Side-chain changes in a minibinder against a glucose PTS IIA component

The target is the IIA component of a glucose-subfamily phosphotransferase system (PTS) from Bacillota, possibly one domain of the full protein: MGLFGKKINLVAPMTGEIIDITEVEDITFAQKFLGDGVAIRPTEGLVVAPADGEVMQVFHTKHAIGLNIKGVELLIHIGMNTVELKGEGFEVFVEQGQKVKAGDKLVKVDLDLLKEKGYPIETPVVVTNMDDIKSLSKQSGNVTAGSDEIMEIKK

The starting design is a minibinder of 68 residues: RNYSSQDVSKILMQILKEAKSLEEAKERADKLWEEIKKSESPLLDYIMFVFRKGLKAFLEELERRLAQ

A model of the two together, with the target as the first chain:
Amino acid sequence: MGLFGKKINLVAPMTGEIIDITEVEDITFAQKFLGDGVAIRPTEGLVVAPADGEVMQVFHTKHAIGLNIKGVELLIHIGMNTVELKGEGFEVFVEQGQKVKAGDKLVKVDLDLLKEKGYPIETPVVVTNMDDIKSLSKQSGNVTAGSDEIMEIKK
Amino acid sequence: RNYSSQDVSKILMQILKEAKSLEEAKERADKLWEEIKKSESPLLDYIMFVFRKGLKAFLEELERRLAQ
């Protein structure tokens, strides 16, 4: 039973409403090409760590961040098509290799800028190594960043 | 010329749908990979991430389908 039954709870990385990942505009996420998870329709631009872990990657375009959470590889992709902003509207507070605790600031996005420029704000939060996952349970409803659970993962 | 992440996703999904063997799928994916690398896109690190993660997932799905 060593590692079996290990449970990892993720809290919301952004304040907003949980959306079924299949309902987002970008087929990369909606068809689960990169993995399974949820999306958040955010009301605030602060993105926080959903659990204790390590920053795996901060992309040059700052629109997405990859985390390792006890072997779960998680991608937080802020908005849709936002790679095309080339970093405009994003402020990153962490770097690759940095250890983080649940609730630590990762990125702040200017949601008004995204809306003004016509970018959807729905933000996928997906596990990109589903082969390493035994099960994934999802929550629904409105959530507060750093506080409310959005997913439970069993490895 | 310059592939978006959605372009990569669409092309790989089409390969999954059309390929009649794992070898064909890998060959077509390799060709796409070389095209992406030549693009010199400033977005390349993210697009390569999408390609690598997505390719792994769809080859596993294709292998399951062909094993029937």

The site on the target has a hydrophobic part, formed by I27, F33, L34, F59 and L75, along with the histidines H60, H63 and H77 and the charged residues E73, K86 and D131. The binder lays its first helix against the target stretch from D26 to F33. Its third helix covers target F59 and the histidines, and the loop leading into that helix passes target V83 and K86.

All structures here are predictions, and each binding outcome is computed from their interfaces rather than measured. Every mutant is made from the best design so far, the incumbent, and is compared with it.

We begin with D45Y. Binder D45, in the third helix, lies against target F59 and H60 and hydrogen bonds to both the side chain and the backbone of H60. For D45Y, predicted binding to the target is far lower, and the binder can no longer be placed reliably. A likely reason is that the bulky ring cannot reproduce the hydrogen bonds of a compact carboxylate.

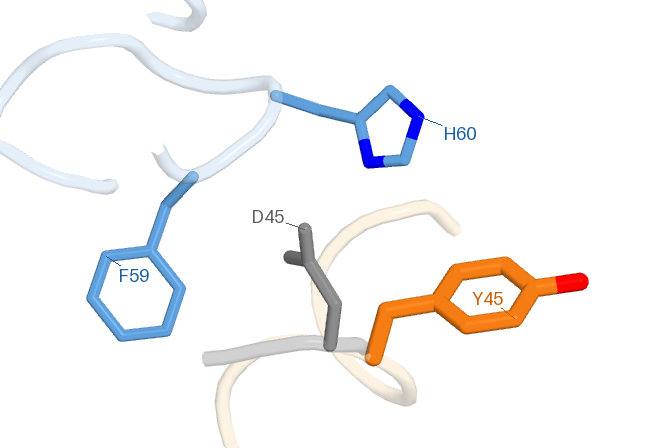
Binder D45Y overlaid on the starting pose near target F59 and H60, with the old side chain gray, the new one orange and target residues blue. Throughout, dashed lines are the polar contacts of just the one model drawn; a bond that most other predictions lack is treated as absent in the text.

L43G changes a binder loop residue that rests on target V83 and K86. Its predicted effect on binding is strongly favorable, and this mutant becomes the incumbent. The glycine only grazes target T61 and V83, while binder P42 now meets target K86. Binder Y46 loses its contact with target V83 and its hydrogen bond to target H77. The contacts alone do not explain so large a gain. Perhaps glycine relieves crowding or allows the loop a better backbone shape.

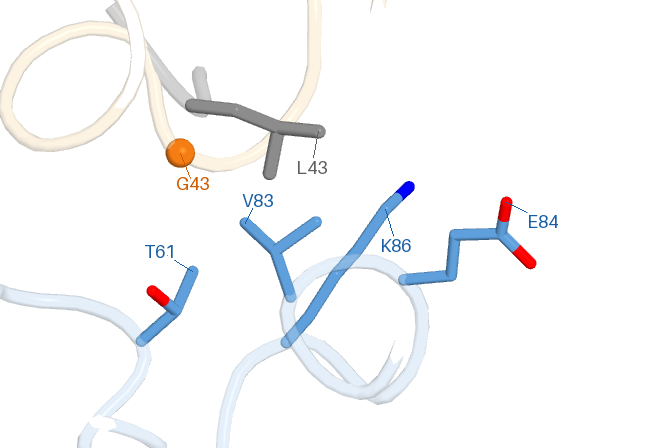
Binder L43G with target T61, V83, E84 and K86.

The next mutant pairs S5D with F49T. Binder S5, in the first helix, brushes target D26 and T28, and binder F49, in the third, sits against target F59 and L75. For modelled binding, the pair is highly detrimental, and no dependable complex emerges. Threonine may leave the hydrophobic patch uncovered, or the aspartate may repel target D26; this mutant cannot separate the two.

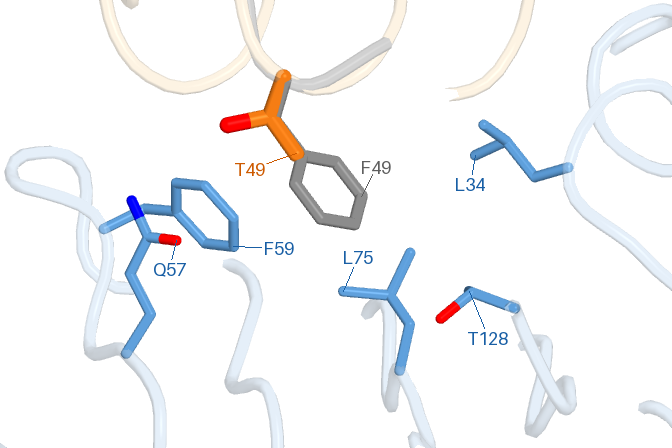
Binder F49T overlaid on the incumbent's pose, with target L34, F59 and L75.

R1Q alters the binder's first residue, which has no lasting contact with the target. With this change, predicted binding holds about steady. The glutamine finds no regular partner either, as fits a position away from the interface, and the incumbent keeps R1.

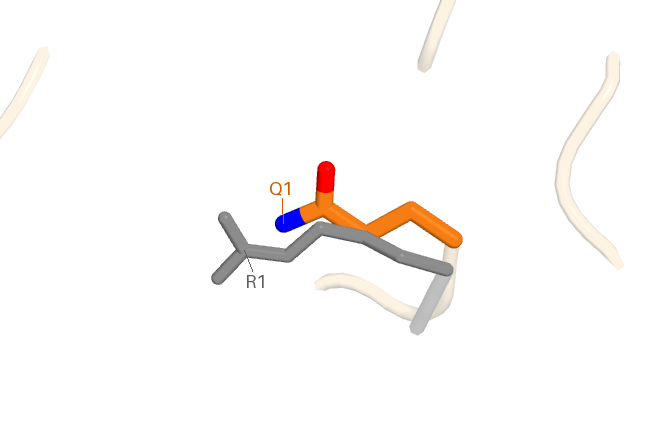
Binder R1Q, with no target residue near enough to draw.

Now take S39M with E60L. Binder S39 is a loop residue without a consistent target contact, while binder E60, in the third helix, holds its negative charge near target D131. For this pair, predicted binding is higher, and both changes pass into the incumbent. Binder L60 rests against target D131, M39 still has no stable contact, and binder Y46 regains its hydrogen bond to target H77. Relief of charge repulsion is the natural inference, although a contribution from the methionine cannot be excluded.

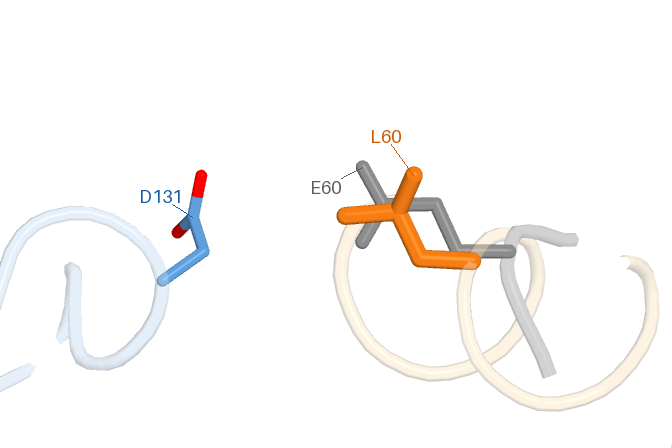
Binder E60L beside target D131.

K10H and G54K come together. Binder K10, in the first helix, leans on target I27, and binder G54, in the third, just reaches target F33 and L34. The computed effect on binding is strongly unfavorable. Binder H10 still meets target I27 and K54 lies on target F33, while binder P42 and K53 add contacts with target T61 and L34, respectively. Added contacts evidently need not help. A long, charged lysine may fit poorly in this close hydrophobic spot, though the histidine could share the blame.

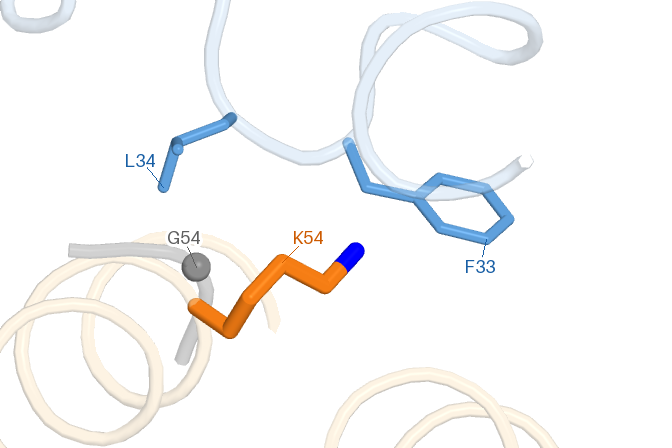
Binder G54K with target F33 and L34.

Consider P42W with Y46S. Binder P42 touches target K86 from the loop, and binder Y46, in the third helix, nestles among target F59, H63 and H77, hydrogen bonding to the last. For predicted binding, the combination is very detrimental. The tryptophan spreads over target H60, T61 and K86, and the serine touches target F59 and hydrogen bonds to H63. Binder V50 also reaches target T28, and binder K56 forms a salt bridge with target D131. These additions may fail to repay the loss of the tyrosine ring.

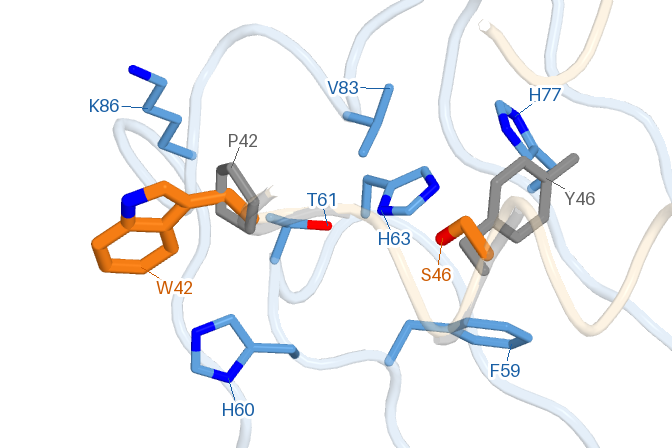
Binder P42W and Y46S with target F59, H60, T61, H63, H77 and K86.

P42H replaces the same proline beside target K86, this time alone. With histidine there, modelled binding stays roughly level, and the incumbent is unchanged. The new side chain keeps the contact with target K86, which suggests that this loop position does not strictly need proline.

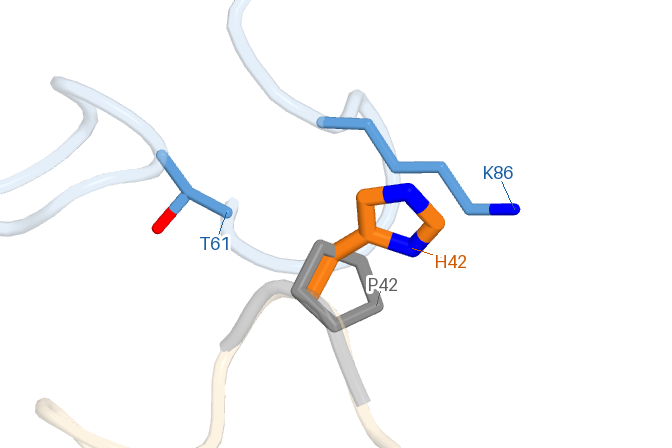
Binder P42H with target T61 and K86.

Another mutant combines P42S and F49I, changing the binder proline next to target K86 and the phenylalanine on target F59 and L75. For these changes, predicted binding is much lower, with no trustworthy placement of the binder. Isoleucine is hydrophobic, so the loss may reflect a need for a flat ring at position 49, but the serine's part is unknown.

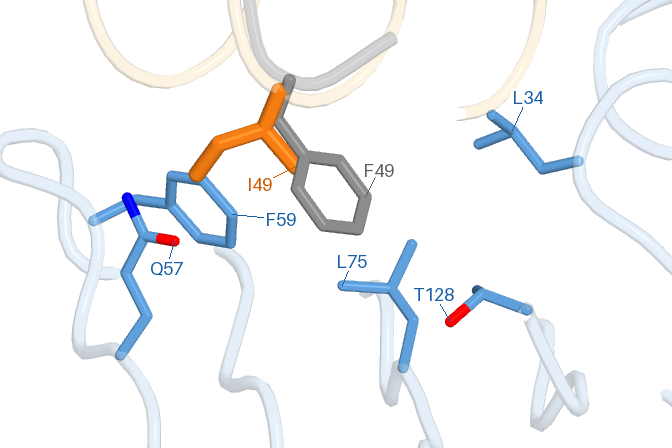
Binder F49I overlaid on the incumbent's pose, near target L34, F59 and L75.

D45I and V50F both fall in the third helix. In the incumbent, D45 touches target F59 and hydrogen bonds to the backbone of target H60, while V50 lies against target F33 and L34. The expected effect on binding is severely unfavorable, and the bound arrangement becomes uncertain. An isoleucine side chain cannot make the hydrogen bond, and phenylalanine may be too large for the valine's space. Either could be enough.

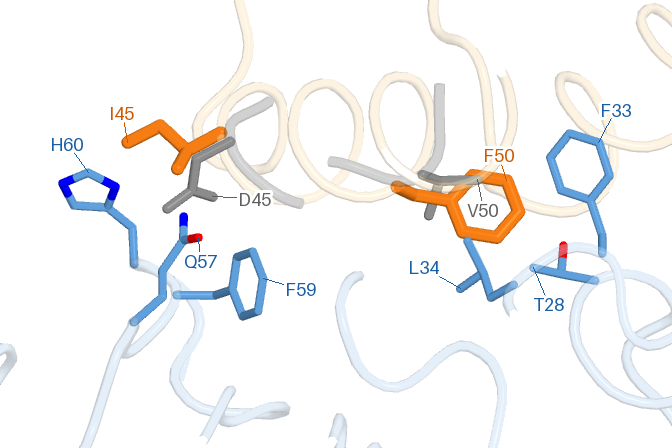
Binder D45I and V50F overlaid on the incumbent's pose, with target F33, L34, F59 and H60.

D45Y appears next alongside F49H. Both original binder residues touch target F59, with D45 also bonding to the target H60 backbone and F49 covering target L75. For computed binding, this mutant is highly detrimental, and it yields no reliable interface. Since D45Y alone has a similar effect on the starting design, we learn little about histidine at position 49.

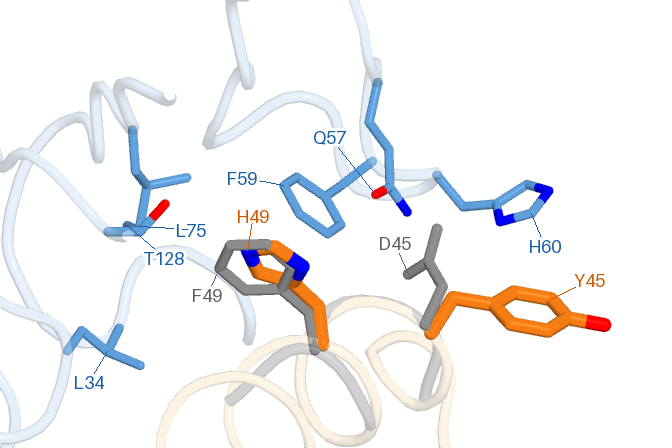
Binder D45Y and F49H overlaid on the incumbent's pose, with target F59, H60 and L75.

D45E lengthens by one methylene the binder side chain that meets target F59 and the H60 backbone. With glutamate, predicted binding holds about steady, so the incumbent retains D45. Binder E45 keeps both contacts and adds hydrogen bonds to the side chains of target Q57 and H60. Elsewhere, binder Q6 gains a hydrogen bond to the backbone of target I27, and binder Y46 loses its bond to target H77. The carboxylate seems to matter more than its exact reach.

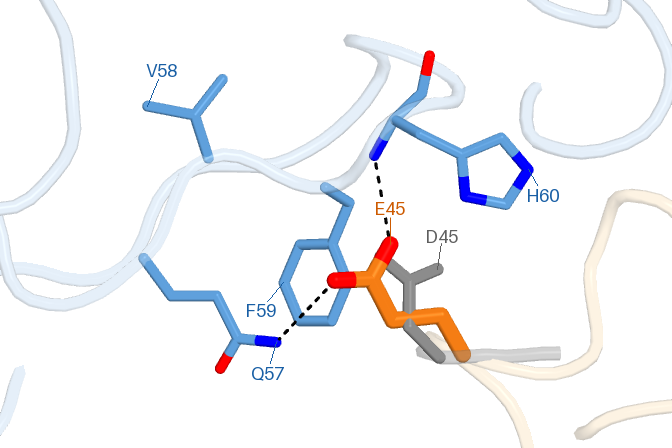
Binder D45E with target Q57, V58, F59 and H60.

Y46S is now made alone, at the binder tyrosine that lies among target F59, H63 and H77. For Y46S, predicted binding is far lower, and the binder has no well-defined position. The serine is therefore damaging without P42W. Lost ring packing is the likelier cause than the lost hydrogen bond to target H77, since the D45E mutant lacks that bond and keeps pace with the incumbent.

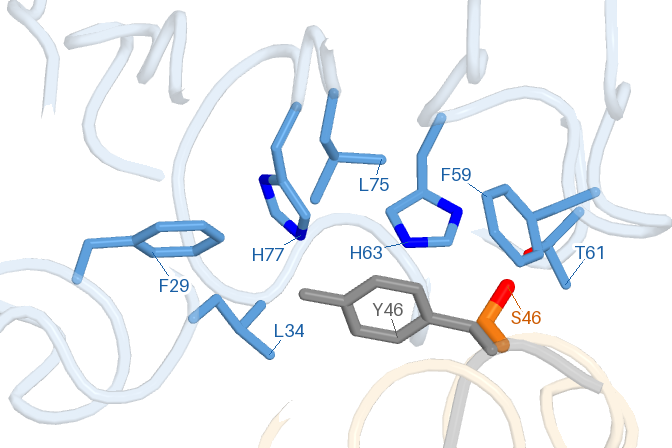
Binder Y46S overlaid on the incumbent's pose, with target F59, H63, L75 and H77.

K10E with G43N changes the binder lysine on target I27 and the loop glycine that skims target T61 and V83. The modelled effect on binding is unfavorable. Binder E10 still touches target I27, N43 presses on target V83, and binder Y46 loses its hydrogen bond to target H77. Asparagine, like the original leucine, may crowd the loop, but the charge reversal near the acidic target residues E25 and D26 could also be responsible.

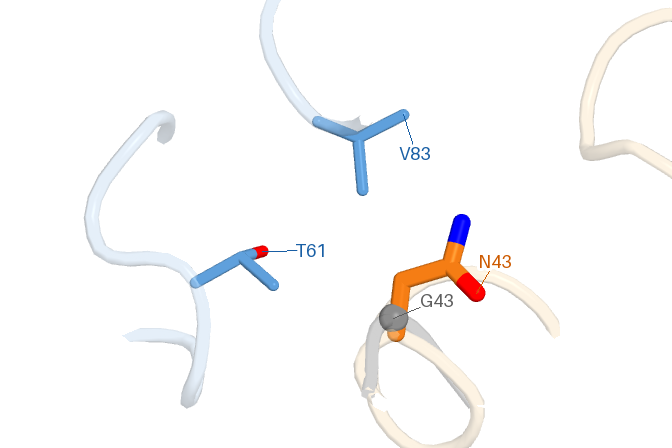
Binder G43N with target T61 and V83.

K53S concerns a lysine in the binder's third helix that forms a salt bridge with target E73 and lies along target T128. For predicted binding, the change is detrimental. Serine reaches neither partner and makes only glancing contact with target L34. The long, positive side chain probably earns its place through both charge pairing and packing, although removing it costs less than removing the ring of binder Y46.

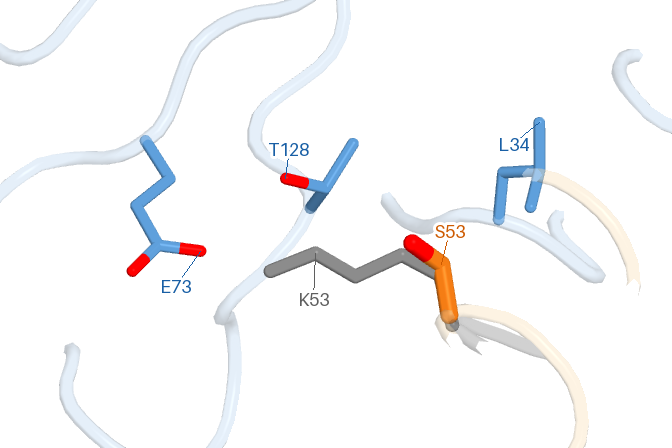
Binder K53S with target L34, E73 and T128.

D45W returns to the binder aspartate that sits by target F59 and bonds to the H60 backbone. With tryptophan, computed binding drops sharply, and no credible complex is found. As with tyrosine, the probable trouble is a bulky ring where a carboxylate accepts a hydrogen bond.

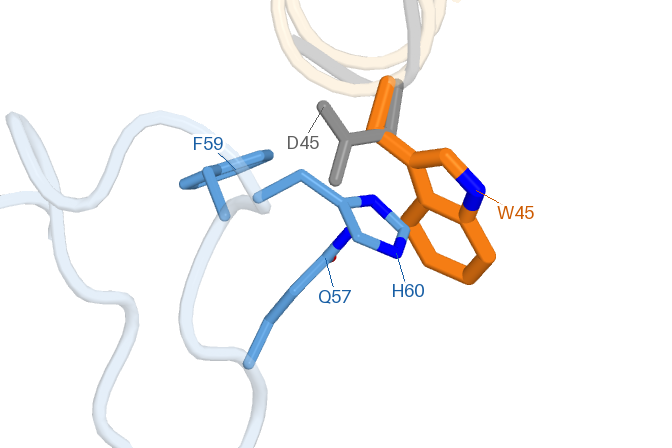
Binder D45W overlaid on the incumbent's pose, with target Q57, F59 and H60.

Q6F is paired with F49Q. Binder Q6, in the first helix, touches target D26 and hydrogen bonds to target N81, while binder F49 covers target F59 and L75. For this pair, predicted binding is far lower, and the binder's placement is unresolved. One change removes a hydrogen-bonding group and the other puts a polar amide on a hydrophobic patch, so both are plausible causes.

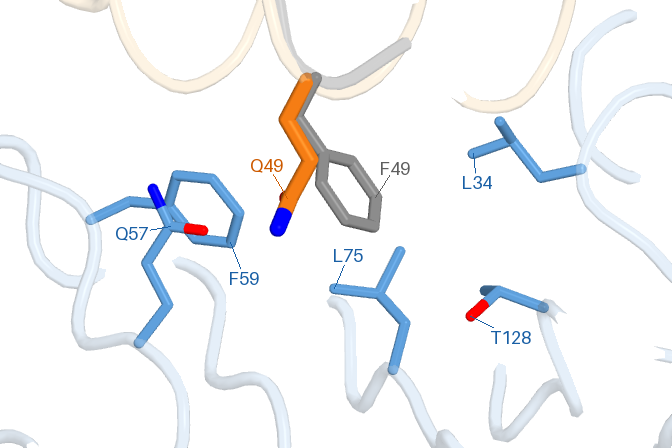
Binder F49Q overlaid on the incumbent's pose, with target L34, F59 and L75.

S9A and F58I change two binder residues that lie against target F33, from the first and third helices respectively. S9 also touches target T28 and hydrogen bonds to it. The predicted effect on binding is favorable, and this mutant becomes the incumbent. Binder A9 keeps both packing contacts without the hydrogen bond, and I58 scarcely reaches target F33. Binder Q6 gains a hydrogen bond to the target I27 backbone, while binder Y46 loses its bond to target H77. Alanine may suit the helix and its hydrophobic neighbor better, but neither change can be credited alone.

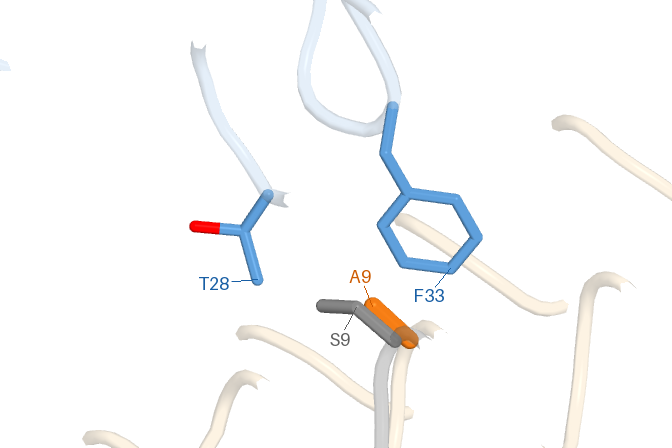
Binder S9A with target T28 and F33.

The best design overall carries S9A, S39M, L43G, F58I and E60L. Its interface is confidently modelled, and its predicted binding is far better than that of the start. Its sequence is: RNYSSQDVAKILMQILKEAKSLEEAKERADKLWEEIKKMESPGLDYIMFVFRKGLKAILLELERRLAQ

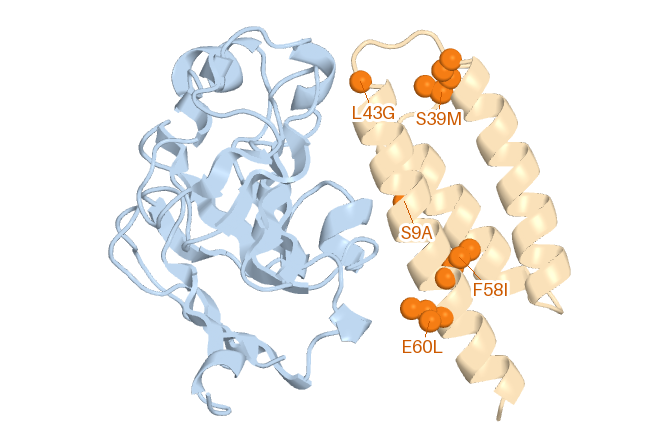
The final complex, with the target pale blue, the binder pale orange and the side chains that differ from the start as orange spheres.

Against this target, the predictions favor a binder anchored by its third helix. They call for a carboxylate at binder position 45, aspartate or glutamate, to meet the backbone of target H60, a tyrosine ring at 46 among target F59, H63 and H77, and a lysine at 53 to pair with target E73. They also point to phenylalanine at 49 on target F59 and L75: every mutant lacking it fares far worse, though each carries a second change. In the preceding loop, they prefer glycine to leucine at 43 and accept proline or histidine at 42.

More tentatively, because the evidence comes from paired changes, the predictions favor compact, nonpolar binder residues around target F33 and L34, namely A9, V50 and G54, and an uncharged residue at binder position 60 beside target D131. They argue against bulky rings at 45 and serine at 46 or 53, and, less certainly, against large side chains at 50 or 54 and a negative charge facing target D131.